What a nanobody needs to bind a Cystobacterineae response regulator

A tyrosine sits on a strand of this target, its aromatic ring sharing a binding site with several aspartates and a hydrophobic patch of helix. The target is a response regulator from Cystobacterineae, possibly just one domain of it, and the binder is a 115-residue nanobody. Every structure and binding verdict here comes from computation, with no experiment behind it.

Target sequence: MARASWPCAEPERRSEAVAPRRILLVEDNVDILEAMRELLEEMGHLVEVSSDGVEGANRLLELRPDVALVDIGLPGIDGYEVARRVRSAPGGDDFYLIALTGYGGSETKAKVLAAGFDVHMVKPLSLSDLPRLVEQSRPAR

Starting nanobody: QVQLVESGGGLVQAGGSLRLSCAASGFTDSFYRAAWYRQAPGKEREWVAAIVTVGGITKYADSVKGRFTISRDNAKNTVYLQMNSLKPEDTAVYYCYVTEWGRYWGQGTQVTVSA

The predicted pose of the binder on its target:
Amino acid sequence: MARASWPCAEPERRSEAVAPRRILLVEDNVDILEAMRELLEEMGHLVEVSSDGVEGANRLLELRPDVALVDIGLPGIDGYEVARRVRSAPGGDDFYLIALTGYGGSETKAKVLAAGFDVHMVKPLSLSDLPRLVEQSRPAR
Amino acid sequence: QVQLVESGGGLVQAGGSLRLSCAASGFTDSFYRAAWYRQAPGKEREWVAAIVTVGGITKYADSVKGRFTISRDNAKNTVYLQMNSLKPEDTAVYYCYVTEWGRYWGQGTQVTVSA
Repeated sequence: MARASWPCAEPERRSEAVAPRRILLVEDNVDILEAMRELLEEMGHLVEVSSDGVEGANRLLELRPDVALVDIGLPGIDGYEVARRVRSAPGGDDFYLIALTGYGGSETKAKVLAAGFDVHMVKPLSLSDLPRLVEQSRPAR
Repeated sequence: QVQLVESGGGLVQAGGSLRLSCAASGFTDSFYRAAWYRQAPGKEREWVAAIVTVGGITKYADSVKGRFTISRDNAKNTVYLQMNSLKPEDTAVYYCYVTEWGRYWGQGTQVTVSA
């Protein structure tokens, strides 16, 4: 039961280093999940994990992370359905949702965006892309 | 870098109409999701409407459904919010919001609906 207060004591006139983000990672492959978690935690972020789509959707709504990284190929409901469920819930349009897929391309990107994701990333994650993405993930408020 | 500039706000009588514009610059011709949010004095910012650039899929908050229309002009890279049948409770600062690689906000435009 997370009741975190997100520190924001000063105006954003000048950002120092990237503040820690709360990240939910929804991925059923244990090796990928552990590798991504370790990477994000080494960057200084707080990472929660889920290994199936139904739990992932429920935890997304409960935890309200700054960033949710959601694999499309999930057991139970797939990542497209996770996004649809989350966007349909009260306050669901405030989330920053990132889809992880094994394939790139305009058709896949179109499906990802139509489902309610904000960003499409092709696995494996680039060490340069992840810091950029997280740095620019300020919440809607 | 992406920049969003809202315009079209103002003072209007209840029942009237306004059209808000959000001119976006710094985008490549990429896919993105755009939205309008609003914040009334003393309240939290709330989502109003969204459009997905691919396919033009739109979604609306229940409080504005049937009265507001979000649209996009690809050639001008501009997002619009047509607001009809305005009510005093629509009074707020309206913000343009866009996601691509990052979350981007405009500085807001004031809409005031007098009784």

Numbering runs sequentially along each chain. At the start, the nanobody's CDR3 lies against that tyrosine, target Tyr96, while CDR1 and CDR2 meet the helix carrying target Leu113. Each design applies its substitutions to the working design, the best so far, and is compared with it.

Design 1. Q: Does binding survive Y104F intact? A: Yes, and it is predicted to improve. Tyr104 in CDR3 hydrogen-bonds to target Gln136, whereas phenylalanine lacks the hydroxyl and finds no stable partner. Binder Arg103 and Trp105 also lose contacts, so the interface offers no clear explanation for the gain. Y104F enters the working design.

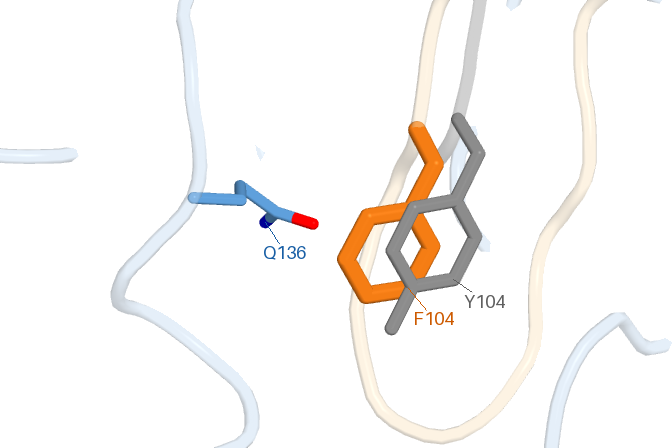
Y104F beside target Gln136, with the old side chain gray, the new one orange and target residues blue. Only one of the repeated predictions is pictured each time, with dashes for its possible hydrogen bonds; the discussion ignores those that don't recur across predictions.

Design 2. Q: Should Y32K + V54T be avoided? A: Yes, predicted binding drops sharply. Tyr32 in CDR1 grazes target Leu113, and Val54 in CDR2 grazes target Ala110. The variant cannot be placed reliably on the target. Added charge and polarity may suit this hydrophobic patch poorly, though either substitution could be responsible.

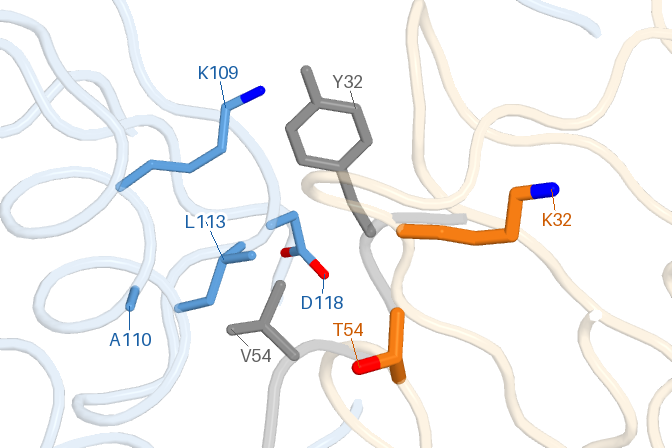
Y32K + V54T overlaid on the earlier pose, near target Ala110 and Leu113.

Design 3. Q: Is the R33G + R103M variant a weaker or stronger partner? A: Much weaker, the model suggests, with no convincing bound position. Arg33 in CDR1 forms a salt bridge with target Asp118, despite the like charge of target Arg87 nearby, and Arg103 in CDR3 rests against target Tyr96. Glycine cannot form that bridge, and methionine keeps much of arginine's length but none of its charge.

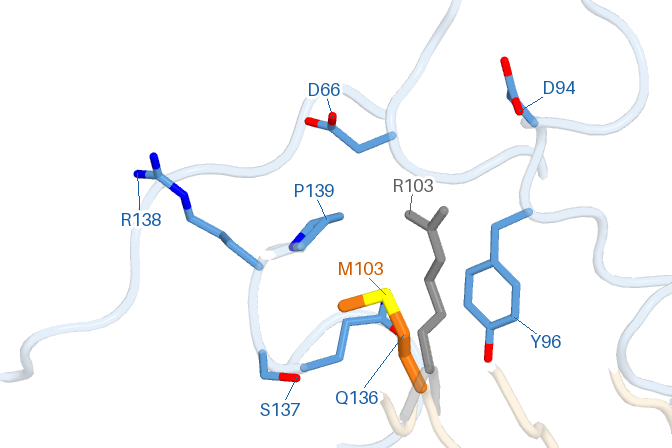
R103M overlaid on the earlier pose, near target Asp94 and Tyr96.

Design 4. Q: What verdict would you give R33Q + G102P? A: Very unfavourable; predicted binding collapses and the pose becomes uncertain. Glutamine removes the charge that pairs with target Asp118. Gly102 in CDR3 hydrogen-bonds to target Tyr96 through its backbone, which proline would stiffen and deprive of its amide hydrogen.

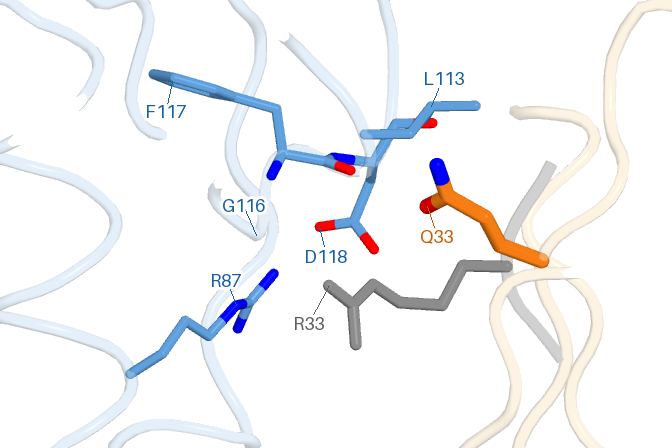
R33Q overlaid on the earlier pose, near target Arg87 and Asp118.

Design 5. Q: Does R33I + G102L make this a weaker binder? A: Yes, far weaker in the prediction, with no dependable pose. Isoleucine offers only hydrocarbon to target Asp118, and leucine adds bulk where glycine's backbone meets target Tyr96. Their effects cannot be separated.

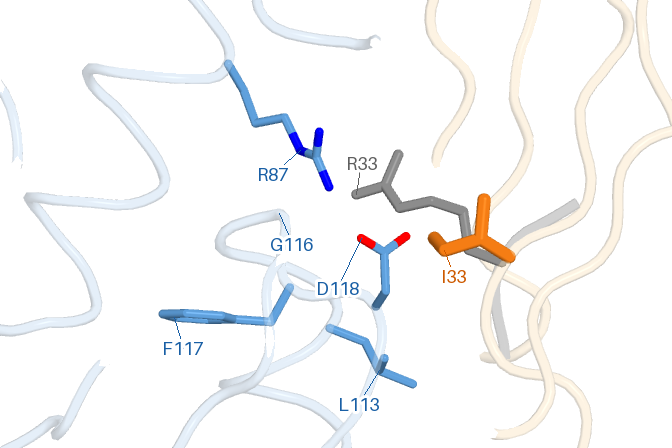
R33I overlaid on the earlier pose, near target Arg87 and Asp118.

Design 6. Q: Does binding survive T99I + R103D intact? A: No, computed binding weakens drastically, and no trustworthy complex emerges. Thr99 in CDR3 nestles against target Tyr96 and Asp118, hydrogen-bonding to the latter, which isoleucine's side chain cannot do. Aspartate at 103 shortens the side chain lying on target Tyr96 and reverses its charge near an acidic surface.

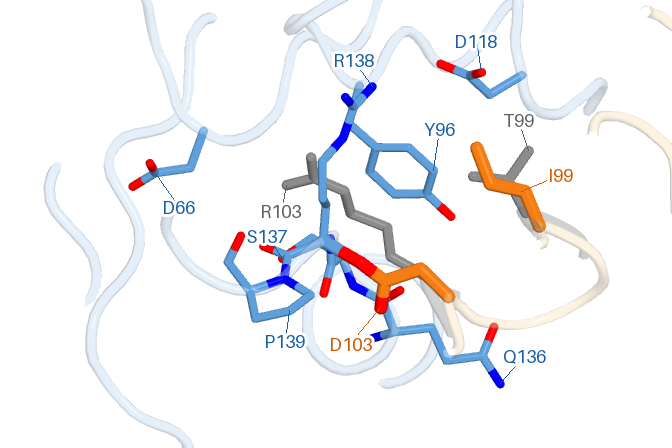
T99I + R103D near target Asp66, Tyr96 and Asp118.

Design 7. Q: Should Y32N + W101L be avoided? A: No, the pair boosts predicted binding. Where Tyr32 only brushes target Leu113, Asn32 sits against it and hydrogen-bonds to the backbone of target Asp118. In CDR3, Trp101 spans target Val119, Met121, Asp129 and Arg132, while the smaller Leu101 meets Arg132 and Leu133. The new hydrogen bond plausibly helps, but neither substitution is isolated. Both are kept.

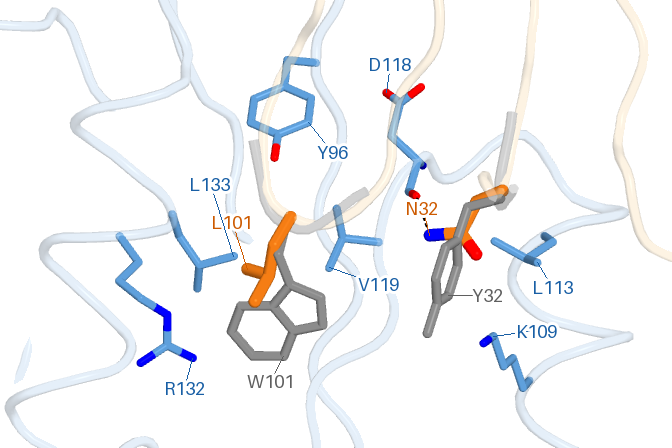
Y32N + W101L among target Leu113, Asp118, Arg132 and Leu133.

Design 8. Q: Is the I57L + E100Q variant a weaker or stronger partner? A: Weaker, by the model's estimate. Ile57 in CDR2 rests on target Ala114, a contact the differently branched leucine does not hold. Gln100 in CDR3, like the glutamate before it, only skims the target. Binder Thr99 also shifts its hydrogen bond from the side chain of target Asp118 to its backbone. That shift or the lost packing could explain the decline.

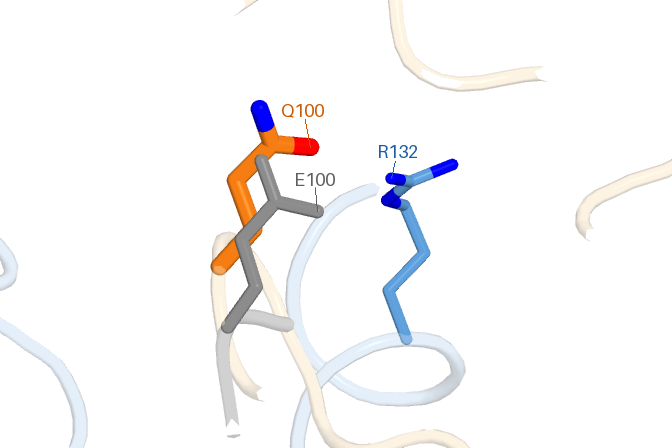
E100Q shown with target Arg132.

Design 9. Q: What verdict would you give G102M + F104H? A: Strongly unfavourable; predicted binding plunges, leaving no credible pose. Methionine may crowd the place where Gly102's backbone bonds to target Tyr96. Phe104 has no lasting target contact to lose, so histidine's part is unclear.

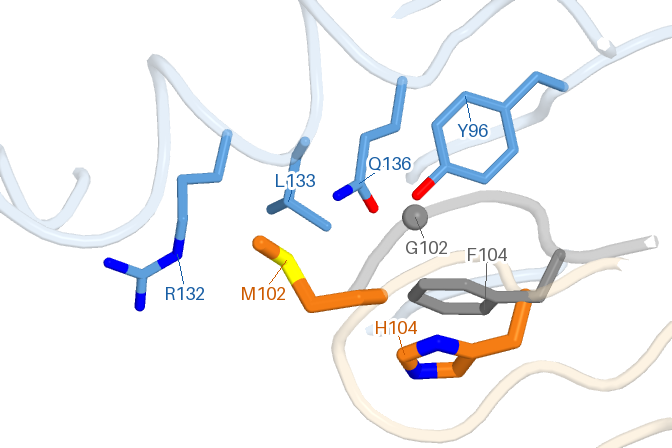
G102M + F104H near target Tyr96 and Gln136.

Design 10. Q: Does R33Q make this a weaker binder? A: Yes, it is expected to be far weaker, and its placement becomes unreliable. In the working design, Arg33 forms salt bridges with target Asp93 and Asp118. Glutamine is polar but neutral, and as the only substitution it points to a need for arginine's charge and reach. Losing Arg33 could alone account for designs 3 to 5.

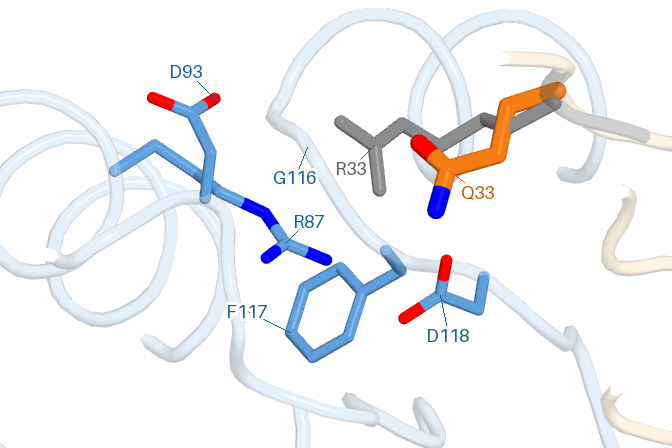
R33Q overlaid on the earlier pose, near target Arg87, Asp93 and Asp118.

Design 11. Q: Does binding survive G102Y + R103Y intact? A: No, it falls steeply in the model, which finds no firm pose. Gly102 bonds to target Tyr96, while Arg103 lies along target Tyr96 and Gln136 and hydrogen-bonds to the backbone of target Asp94. Adjacent aromatic rings may fit poorly where a flexible backbone and a slender side chain serve.

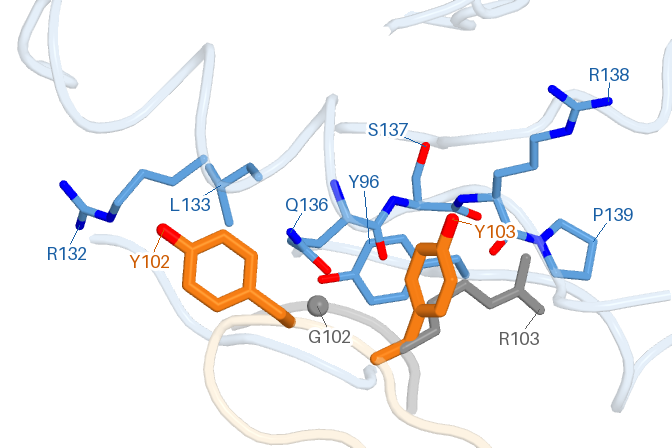
G102Y + R103Y overlaid on the earlier pose, near target Tyr96 and Gln136.

Design 12. Q: Should T99W + L101F be avoided? A: Yes, predicted binding drops heavily, with no well-defined complex. Tryptophan replaces the small hydroxyl-bearing Thr99 at target Tyr96 and Asp118, and phenylalanine replaces Leu101 at target Arg132 and Leu133. Position 101 has already accommodated tryptophan, making 99 the likelier culprit.

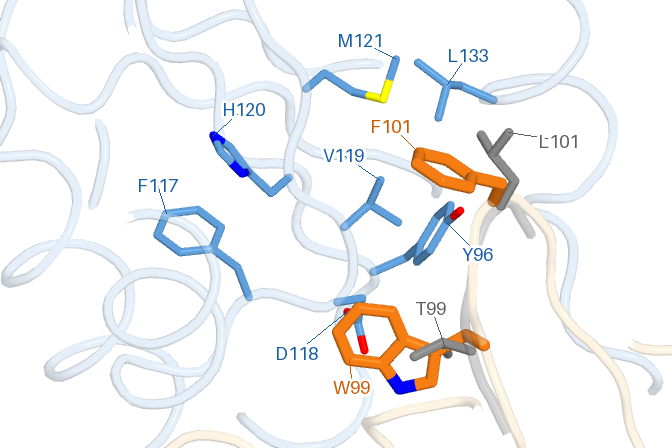
T99W + L101F overlaid on the earlier pose, near target Tyr96, Asp118 and Leu133.

Design 13. Q: Is the E100G + L101Q variant a weaker or stronger partner? A: Stronger, the prediction says. Gly100 remains at the fringe of the interface, Gln101 gives up leucine's contacts with target Arg132 and Leu133, and Gly102 loses its bond to target Tyr96. However, binder Arg103 now meets target Pro139 and pairs backbones with target Ala140, despite approaching the positive target Arg21. A more flexible CDR3 may be settling against the target's tail. Both substitutions are carried forward.

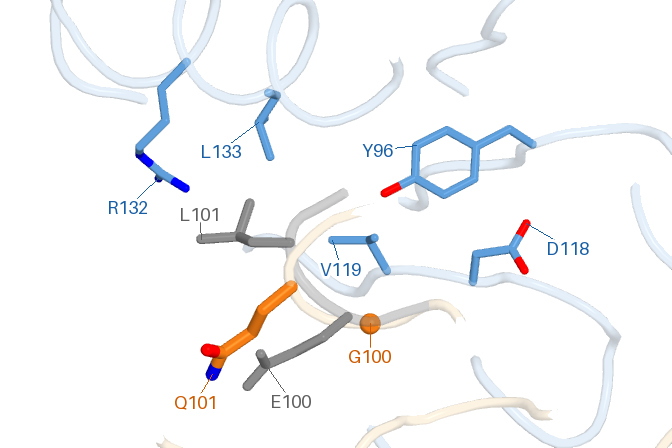
E100G + L101Q near target Asp118, Val119, Arg132 and Leu133.

Design 14. Q: What verdict would you give N32Y + F104Y? A: Very unfavourable; predicted binding goes far down with these starting residues restored. Tyr32 touches target Leu113, Val119 and His120 but lacks asparagine's bond to the target Asp118 backbone. Tyr104 abandons phenylalanine's packing on target Ala140. Some contacts appear elsewhere, but binder Val54, Ile57 and Thr99 lose their packing on target Ala110, Ala114 and Tyr96 respectively, suggesting that the nanobody sits differently.

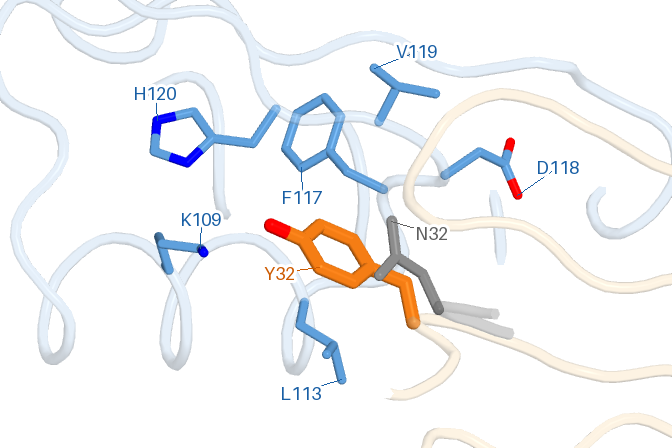
N32Y near target Leu113, Asp118, Val119 and His120.

Design 15. Q: Does G102N + R103A make this a weaker binder? A: Yes, much weaker as modelled, and the pose is unresolved. Gly102 now only brushes the target, but Arg103 hydrogen-bonds to the backbones of target Asp94 and Ser137 and lies against target Tyr96 and Pro139. Alanine cannot span that distance, and asparagine may restrict the loop.

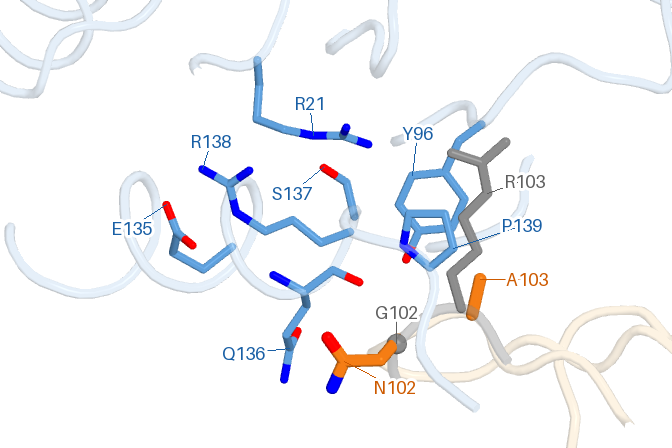
G102N + R103A overlaid on the earlier pose, near target Tyr96, Ser137 and Pro139.

Design 16. Q: Does binding survive G102H + R103F intact? A: No, predicted binding weakens severely, without a reliable pose. Phenylalanine could in principle cover target Tyr96, but it cannot supply Arg103's side-chain hydrogen bonds. Histidine also puts a ring where Gly102 has no side chain, so the blame is uncertain.

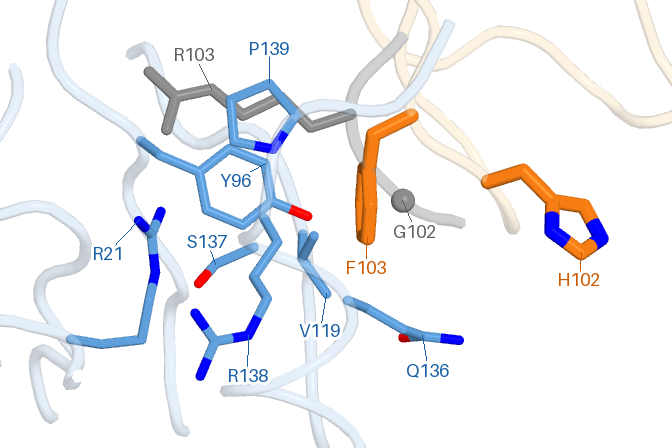
G102H + R103F overlaid on the earlier pose, near target Tyr96, Ser137 and Pro139.

Design 17. Q: Should R33L + G100Y be avoided? A: Yes, computed binding drops greatly, and no clear pose remains. Leucine cannot make Arg33's salt bridges to target Asp93 and Asp118, which is probably enough to explain the result. The effect of tyrosine, where Gly100 grazes target Asp118 and Val119, stays unknown.

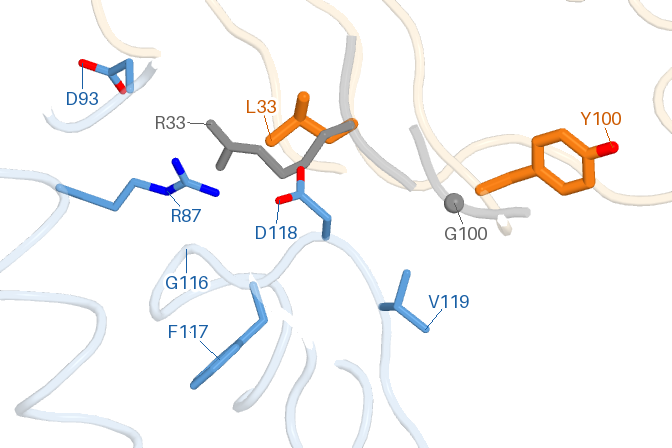
R33L + G100Y overlaid on the earlier pose, near target Asp93, Asp118 and Val119.

The best overall is design 13, which differs from the start by Y32N + E100G + W101Q + Y104F. It is predicted to bind far better than the starting nanobody, with a confidently modelled interface.

Final nanobody: QVQLVESGGGLVQAGGSLRLSCAASGFTDSFNRAAWYRQAPGKEREWVAAIVTVGGITKYADSVKGRFTISRDNAKNTVYLQMNSLKPEDTAVYYCYVTGQGRFWGQGTQVTVSA

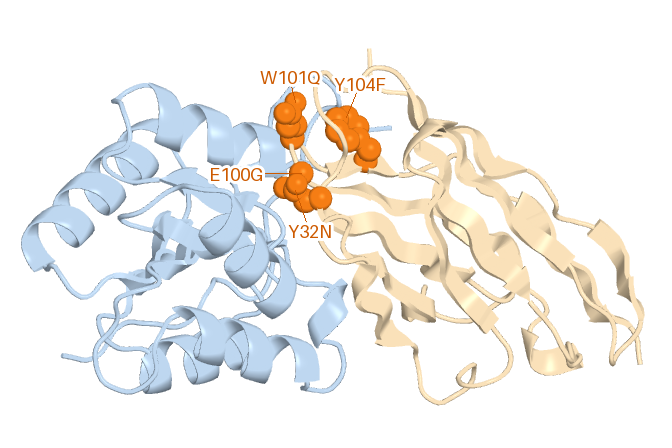
The final complex, with the target pale blue, the binder pale orange and the side chains that differ from the start as orange spheres.

What does this target want? Most clearly, the predictions favor arginine at binder position 33, bridging target Asp93 and Asp118. Around it, they favor a small hydrogen-bonding threonine at 99 and a compact asparagine at 32, although neither is tested alone. Binder Val52, Val54 and Ile57 provide hydrophobic cover for target Ala110, Leu113 and Ala114. Binder Tyr37, Trp47 and Lys59, never varied, engage the region around target Asp93.

In CDR3, the predictions favor Gly102 followed by Arg103, whose long side chain lies on target Tyr96 and reaches backbone oxygens, though these too change only alongside other positions. Phenylalanine is preferred to tyrosine at 104 and ends up against target Ala140. Positions 100 and 101 need little target contact, and glycine and glutamine do well there together. The changes to avoid, on these predictions, are removing either arginine, adding a side chain at 102, replacing Thr99 with a larger hydrophobic residue, and loosening CDR2's packing on the helix.